# Building a Nanobody Interface on a Patch of Aromatics and Acids

The target is a bacterial DUF3786 domain-containing protein, and the binder is a nanobody, a single antibody domain that reaches its target mainly through three loops, CDR1 to CDR3. The site poses a mixed chemical problem. Greasy and aromatic side chains offer surface to cover, but a run of acidic residues lies beside them, and a basic residue sits toward one edge. A binder has to bury the first group without leaving the charges poorly matched.

Every structure and every outcome here is computed; nothing has been measured in a laboratory.

Target sequence: MLGACDVPLTGALITFRELPSGEFYYEPFLKRAQVPLVKTFGLNYELFHAAGEKLGGKGAAMGDVSMSFWPFPKIPVTLLLWREDEEFPPDGNILFDASIKDILPVEDIAFLAGTVVYKLMAFSGV

Starting binder sequence: QVQLQESGGGLVQPGGSLRLSCSASGSDSDFNVMGWYRQALGKQRELVANITIAGITKYIDSVKGRFTISRDNAKNMVYLQMNSLKPEDTAVYFCNAKLRHWWRPGSYESYWGQGTQVTVSS

Computed backbone of the complex, before any changes:
């Protein structure tokens, strides 16, 4: 795989399932990253934001609450949440720059997303 | 060309059980939320339960503890296990699937099935 510094960012965001072979690793990705994100922070956006700032994340304008992280300088990972209401439970997603498919294999992308989420949880005290 | 197909409705005595199933076809997109709504004769359609891809659920109070929603993300299926059924649960039950757009807050596309009748009667 090429190093992150050799692949330019596209500016186009994609979901995990949109990655090459994303379908094959989708269940591990949900279990490792997306589910813990929503279960930990889906009803506590202040905790999400505070922990995200401790991890060096920056606010983003997606979903109801979102933050972007740079686990590697050229590999942004954006976490977003949707607030519950009378009809909808809380929900969330994780977005990557489309360049990531040229940097990491899909299994490593799932691990990377999980690492970001678990570090966020550690900074939140849960 | 998203199509939702419900099954599993029927006639059952009070205290009985039914399991509703719904399959979604015609799209490779993840449905962020899938769920069940019901409409009794002469009443407005109401939420019964919703479930996200992450498995987070929401139920109306009158069905909590009796109904369980679940989904199979790989098969685009959603299920409603209905236990301890009461005459007040009699309604047409509709499957619903929603696509949320991460770039637009509050925005979603909603798709509906044709409905399946559930009748709880002696």
């Amino acid at each position: 795989m090429l190093g992150a510094c050799d692949v330019p960012l596209t500016g186009a965001l994609i979901t995990f399932r949109e990655l090459p072979s994303g379908e094959f690793y989708y269940e591990p990705f949900l279990k490792r990253a997306q589910v813990p994100l929503v279960k930990t922070f889906g009803l506590n956006y202040e905790l999400f934001h505070a922990a995200g700032e401790k991890l060096g994340g920056k606010g983003a304008a997606m979903g109801d609450v979102s933050m972007s992280f740079w686990p590697f300088p050229k590999i942004p990972v954006t976490l977003l949440l949707w607030r519950e209401d009378e009809e909808f439970p809380p929900d969330g997603n994780i977005l990557f720059d489309a360049s990531i498919k040229d940097i990491l294999p899909v299994e490593d992308i799932a691990f990377l997303a999980g690492t970001v989420v678990y570090k966020l949880m550690a900074f939140s005290g849960v | 060309q998203v199509q939702l197909q419900e099954s599993g409705g029927g006639l059952v005595q009070p205290g009985g059980s039914l399991r509703l199933s719904c399959s979604a076809s015609g799209s490779d997109s993840d449905f962020n939320v899938m769920g069940w709504y019901r409409q009794a004769l002469g009443k407005q359609r109401e939420l019964v339960a919703n479930i996200t891809i992450a498995g987070i659920t929401k139920y109306i109070d009158s069905v909590k503890g009796r109904f369980t929603i679940s989904r199979d993300n790989a098969k685009n299926m959603v299920y409603l296990q209905m236990n301890s059924l009461k005459p007040e649960d009699t309604a047409v039950y509709f499957c619903n699937a929603k696509l949320r757009h991460w770039w637009r807050p509050g925005s979603y596309e909603s798709y509906w099935g044709q409905g399946t009748q559930v009748t709880v009667s002696s």

Residues are numbered sequentially along each chain, not by an antibody scheme. In the starting model, the binder's K58 forms a salt bridge with the target's E84, its D30 forms one with the target's R17, and its CDR3 covers the target's W82 and F88. Each candidate below is compared with the running best, which at first is this starting design.

## Candidate 1: R to W at position 100, W to Y at position 102

Two mutations fall in CDR3: R to W at position 100 and W to Y at position 102. The pair is predicted to boost binding, and it becomes the running best. R100 lay against the target's W82; W100 covers both W82 and F88 and adds a hydrogen bond to D91. W102 touched L13, M62, W82 and L95, while Y102 reaches T15, L80, W82, N93 and L95 and keeps the backbone hydrogen bond to G63. A likely reason is the added aromatic surface at position 100, though the two mutations were not separated.

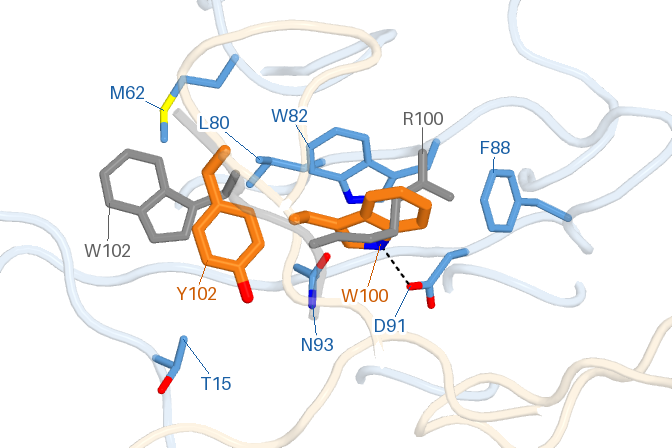
R to W at position 100 and W to Y at position 102, with old side chains in gray, new ones in orange, and target residues including W82, F88 and D91 in blue. Here and below, any dashes link polar atoms that lie close in one sampled model; the text follows the consensus of the predictions, so the two can differ.

## Candidate 2: T to Y at position 57, W to Q at position 100

This candidate combines T to Y at position 57, in CDR2, with W to Q at position 100. It ranks far worse, so the running best is kept. Position 57 only grazes the target's P89 before and after. Q100 still touches W82 but gives up F88 and the hydrogen bond to D91, and nearby Y102 loses its backbone bond to G63. Glutamine has no aromatic ring to cover this surface, which probably contributes, although Y57 cannot be cleared of blame.

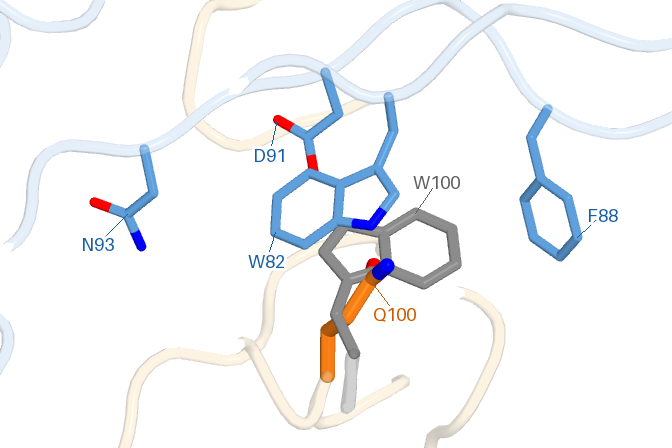
W to Q at position 100, shown with the target's W82, F88, D91 and N93.

## Candidate 3: I to V at position 53, Y to T at position 102

Here I becomes V at position 53 in CDR2, and Y becomes T at position 102. By the model, this version is less likely to bind, and the running best stands. V53 keeps the contact that I53 made with the target's L30. The visible loss is at position 102, where T102 has only slight contact with L80, W82 and L95, and the backbone bond to G63 is gone. Threonine is probably too small to replace tyrosine's coverage.

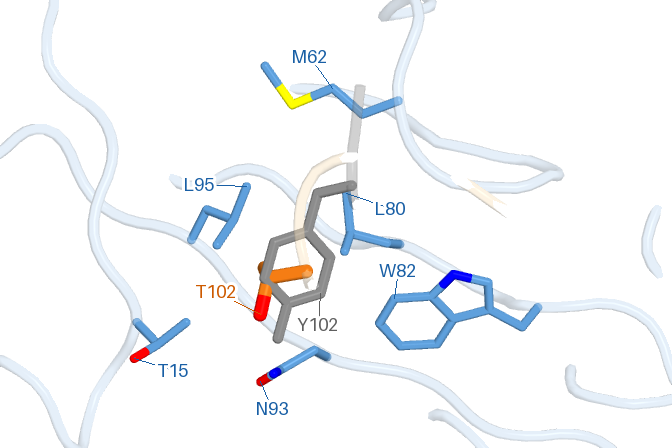
Y to T at position 102, shown with the target's T15, M62, L80, W82, N93 and L95.

## Candidate 4: Y to L at position 102

A single mutation, Y to L at position 102, is tested alone. Predicted affinity is much lower, and the running best does not change. L102 retains the backbone hydrogen bond to the target's G63 and still touches W82 and L95, but contacts with T15, L80 and N93 disappear. Because nothing else was altered, the penalty belongs to this substitution. Leucine is greasy but lacks tyrosine's ring and hydroxyl, so greasiness alone seems not to be enough, even with the backbone bond intact.

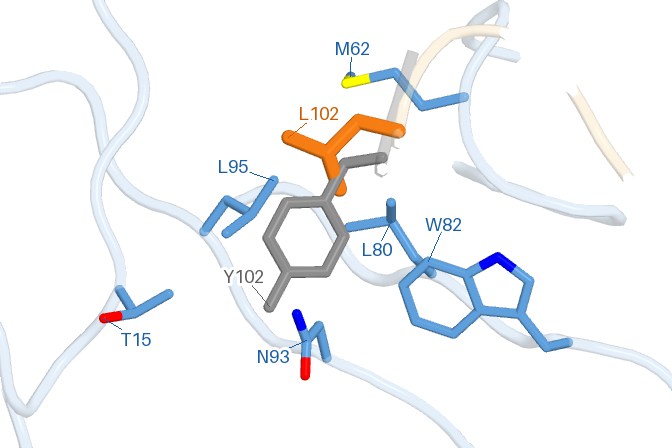
Y to L at position 102, shown with the target's T15, M62, L80, W82, N93 and L95.

## Candidate 5: N to R at position 32, Y to F at position 102

The mutations are N to R at position 32, in CDR1, and Y to F at position 102. Together they are predicted to diminish binding strongly, leaving the running best in place. N32 had only slight contact with the target's D91 and N93; R32 gains a salt bridge with D91 and a hydrogen bond to the backbone of G92. F102, however, has no lasting contact with the target. The new charge pairing evidently does not make up for what is lost, but which mutation causes the loss is unresolved.

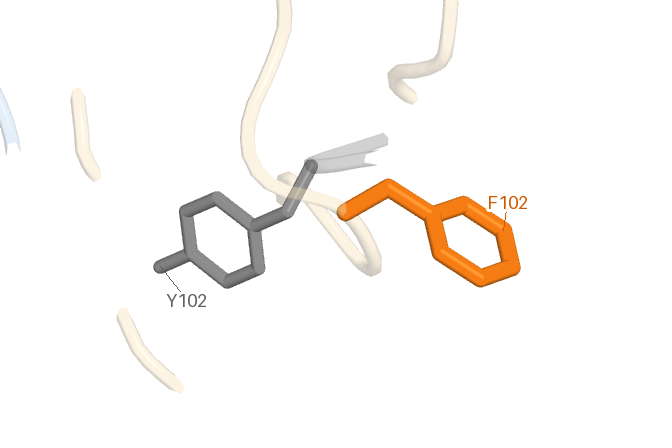
Y to F at position 102, with the old binder laid onto the new pose and no target residue close enough to be drawn.

## Candidate 6: K to R at position 58

One basic residue replaces another: K to R at position 58, in CDR2. The result ranks far worse, and the running best remains. K58 had a salt bridge with the target's E84, a hydrogen bond to the backbone of D85, and contacts with E87, F88 and P89. R58 bonds to the backbones of D85, E86 and F88, yet loses the salt bridge and most of the side-chain contact. The charge is unchanged, so arginine's larger size and different shape may be what suits this spot poorly.

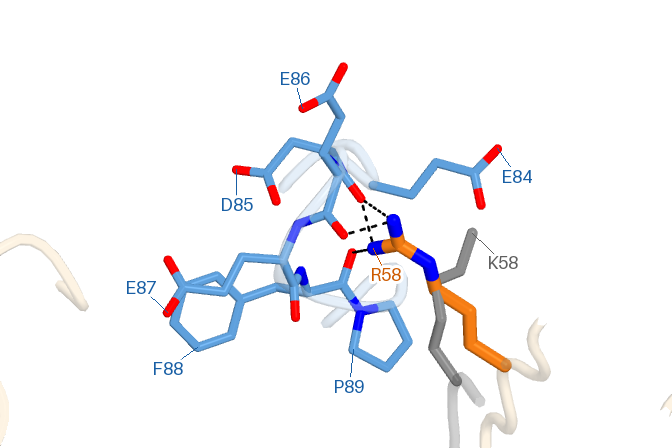
K to R at position 58, shown with the target's E84, D85, E86, E87, F88 and P89.

## Candidate 7: K to M at position 98

In CDR3, K becomes M at position 98. Predicted binding drops sharply, and the running best carries on. Both K98 and M98 lie against the target's F88, so the direct contact barely registers the change. Elsewhere, V33 loses F88 and N73 loses its backbone hydrogen bond to R17. One plausible reason is that methionine removes a positive charge close to an acidic stretch of the target.

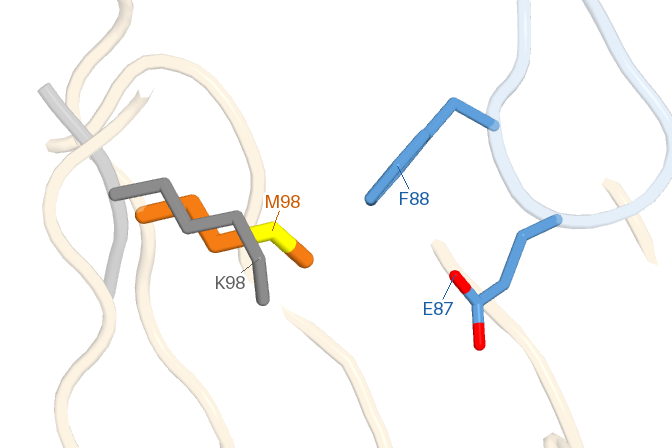
K to M at position 98, shown with the target's E87 and F88.

## Candidate 8: T to N at position 52, K to R at position 58

Two CDR2 mutations arrive together: T to N at position 52 and K to R at position 58. This candidate ranks worse, so the running best is retained. N52 stays against the target's P89 and adds a hydrogen bond to the backbone of P90, but no longer touches D91. R58 keeps only P89, losing the salt bridge with E84 and the bond to the backbone of D85. That loss of charge pairing is a reasonable suspect, though N52 may also contribute.

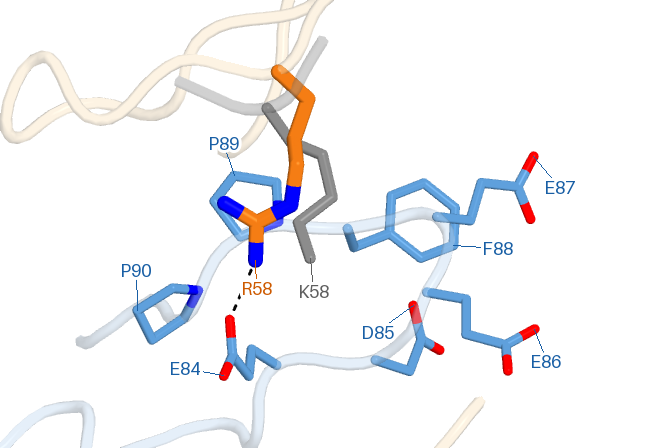
K to R at position 58, shown with target residues from E84 to P90.

## Candidate 9: N to Y at position 32, Y to L at position 102

N becomes Y at position 32, and Y becomes L at position 102. The combination is much less likely to bind, by the model, and the running best is unchanged. The prediction settles on no reliable placement for either new side chain, so the contacts cannot explain the result. L102 also fared badly alone; the effect of Y32 remains unknown.

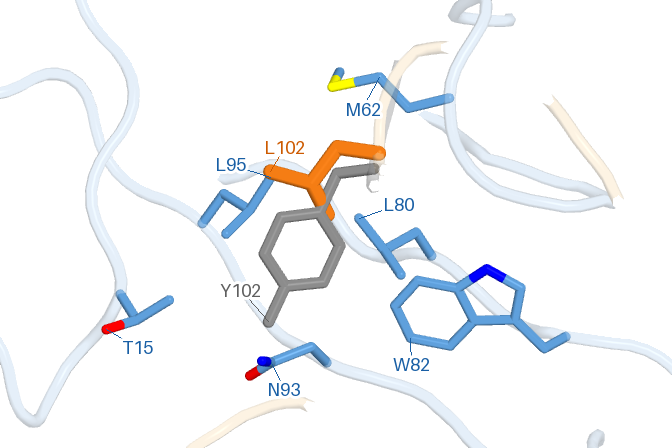
Y to L at position 102, shown with the target's T15, M62, L80, W82, N93 and L95.

## Candidate 10: T to K at position 52

This is a single mutation, T to K at position 52. Predicted affinity is far lower, and the running best holds. T52 rested against the target's P89 and D91. A lysine might be expected to welcome the acid, but the model gives no trustworthy pose, so the structure does not reveal why it fails.

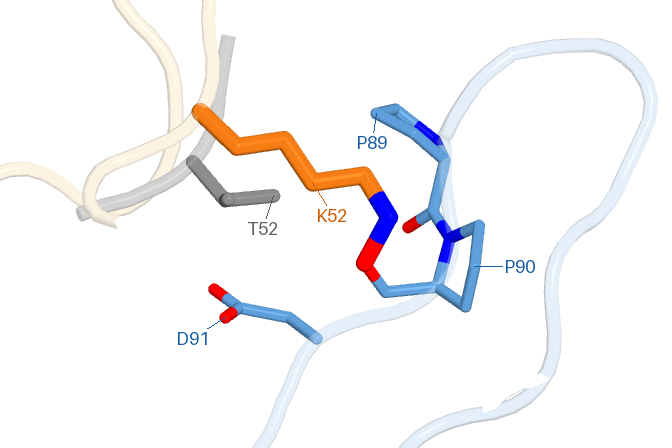
T to K at position 52, shown with the target's P89, P90 and D91.

## Candidate 11: I to V at position 53, Y to Q at position 102

V replaces I at position 53, and Q replaces Y at position 102. The pair is predicted to diminish binding, and the running best stays put. V53 again keeps the target's L30, whereas Q102 holds no lasting contact. W103 picks up L95, but D30 loses its hydrogen bond to Y26 and T52 loses D91. Glutamine is polar but has no ring, which may be why it cannot stand in for tyrosine.

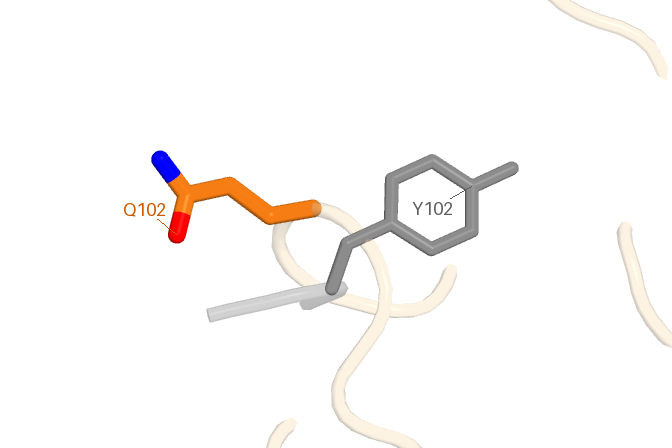
Y to Q at position 102, with the old binder laid onto the new pose and no target residue close enough to be drawn.

## Candidate 12: D to Y at position 30, H to G at position 101

The mutations are D to Y at position 30, in CDR1, and H to G at position 101, in CDR3. The candidate ranks worse, and the running best is kept. Y30 still lies against the target's R17 and Y26 and gains a backbone hydrogen bond to R17, but the salt bridge with R17 is lost. G101 drops a slight touch on W82. In CDR3, W100 also loses W82 and Y102 loses its bond to G63, while K98 gains a salt bridge with E87. Losing the acid opposite R17 may matter, but the two mutations cannot be told apart.

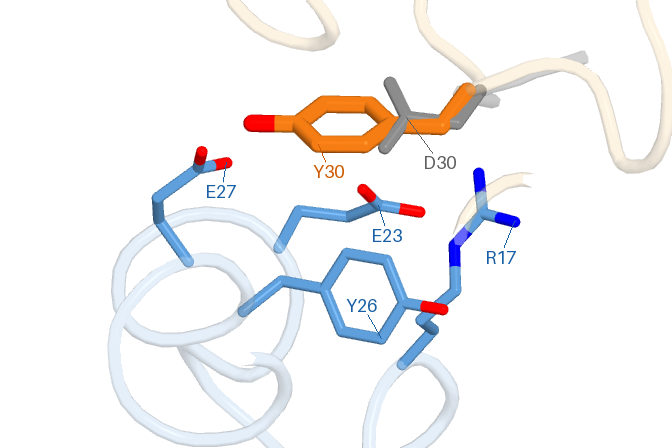
D to Y at position 30, with the old binder laid onto the new pose and the target's R17, E23, Y26 and E27 drawn.

## Candidate 13: S to A at position 29

S becomes A at position 29, in CDR1. Predicted affinity is about the same, and the running best is not replaced. S29 only brushed the target's E18, and A29 does not touch the target lastingly. With so little contact to lose, a neutral result is unsurprising.

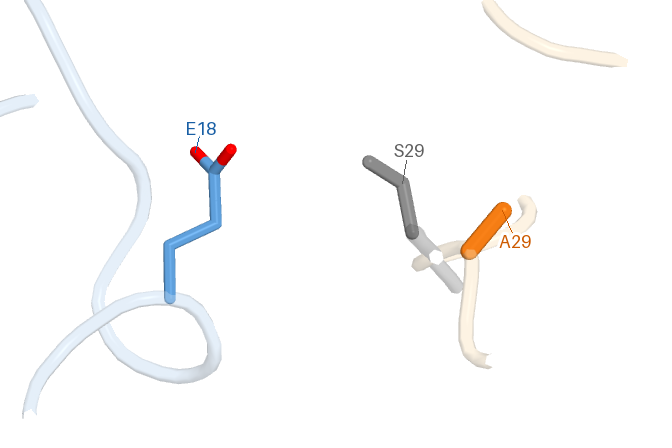
S to A at position 29, shown with the target's E18.

## Candidate 14: T to V at position 52

Position 52 changes again, now from T to V. This version ranks better and becomes the running best. V52 touches the same target residues as T52, P89 and D91. The side chains are similar in size, but valine is less polar, which may suit the surface of P89. The contact pattern is not uniformly improved: I56 loses V38, and the binder's D72 now sits near the like-charged E27.

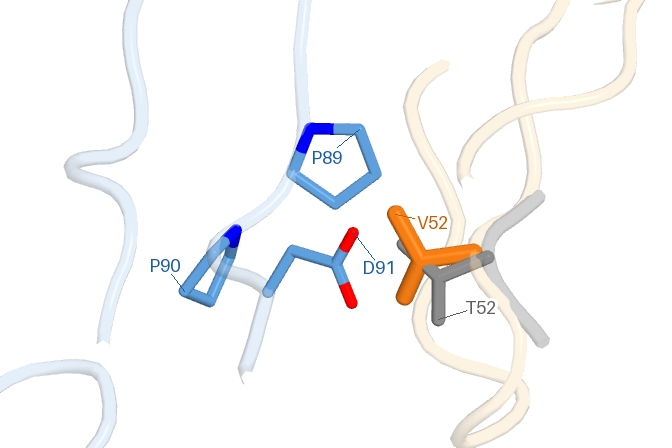
T to V at position 52, shown with the target's P89, P90 and D91.

## Candidate 15: I to K at position 53, E to D at position 109

I becomes K at position 53, and E becomes D at position 109, in CDR3. Together they are predicted to boost binding, and this candidate is the new running best. I53 lay against the target's L30; K53 has only light contact with Y26, L30, Q34 and N93. Position 109 has no lasting contact before or after. N32 gains a hydrogen bond to D91, but D30 loses its salt bridge with R17. These mixed changes do not clearly explain the gain or show which mutation supplies it.

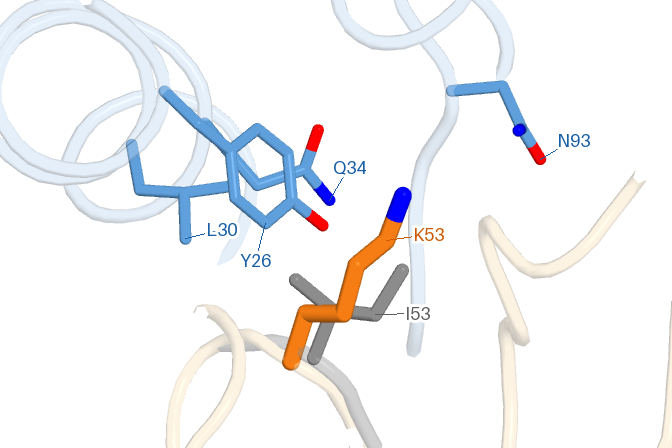
I to K at position 53, shown with the target's Y26, L30, Q34 and N93.

## The best design

Candidate 15 is the overall best, and it ranks far better than the starting design. It carries V52, K53, W100, Y102 and D109.

Best binder sequence: QVQLQESGGGLVQPGGSLRLSCSASGSDSDFNVMGWYRQALGKQRELVANIVKAGITKYIDSVKGRFTISRDNAKNMVYLQMNSLKPEDTAVYFCNAKLWHYWRPGSYDSYWGQGTQVTVSS

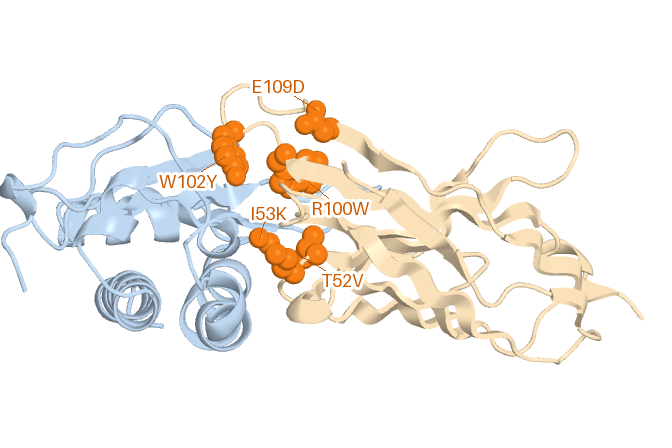
The whole complex, with the target in pale blue, the binder in pale orange, and the side chains that differ from the start as orange spheres.

## What this target wants from a binder

The predictions favor an aromatic CDR3 against the target's W82 and F88. At position 100, tryptophan covers both and bonds to D91; the arginine and glutamine versions ranked lower, each with a second mutation present. At position 102, tyrosine is the best choice tried. Leucine alone was much worse, and threonine, phenylalanine and glutamine also fared poorly, though always with a partner mutation.

Facing the acidic stretch, the predictions favor lysine at positions 58 and 98. K58 pairs with E84 and should not be treated as interchangeable with arginine. K98 should not simply be traded for a greasy side chain of similar length.

Position 52 favors a small, nonpolar valine beside P89. Lysine there is best avoided, and asparagine looks doubtful, although it was tried only alongside R58. Position 53 tolerates lysine in the best design, but its own contribution is unproven. At position 30, aspartate remains the safer choice: it bonds to T15 and Y26 in the best model, even without its earlier salt bridge to R17.

The broader lesson is to judge a side chain by its whole fit. Neither a retained backbone bond nor a new salt bridge guaranteed a better prediction here.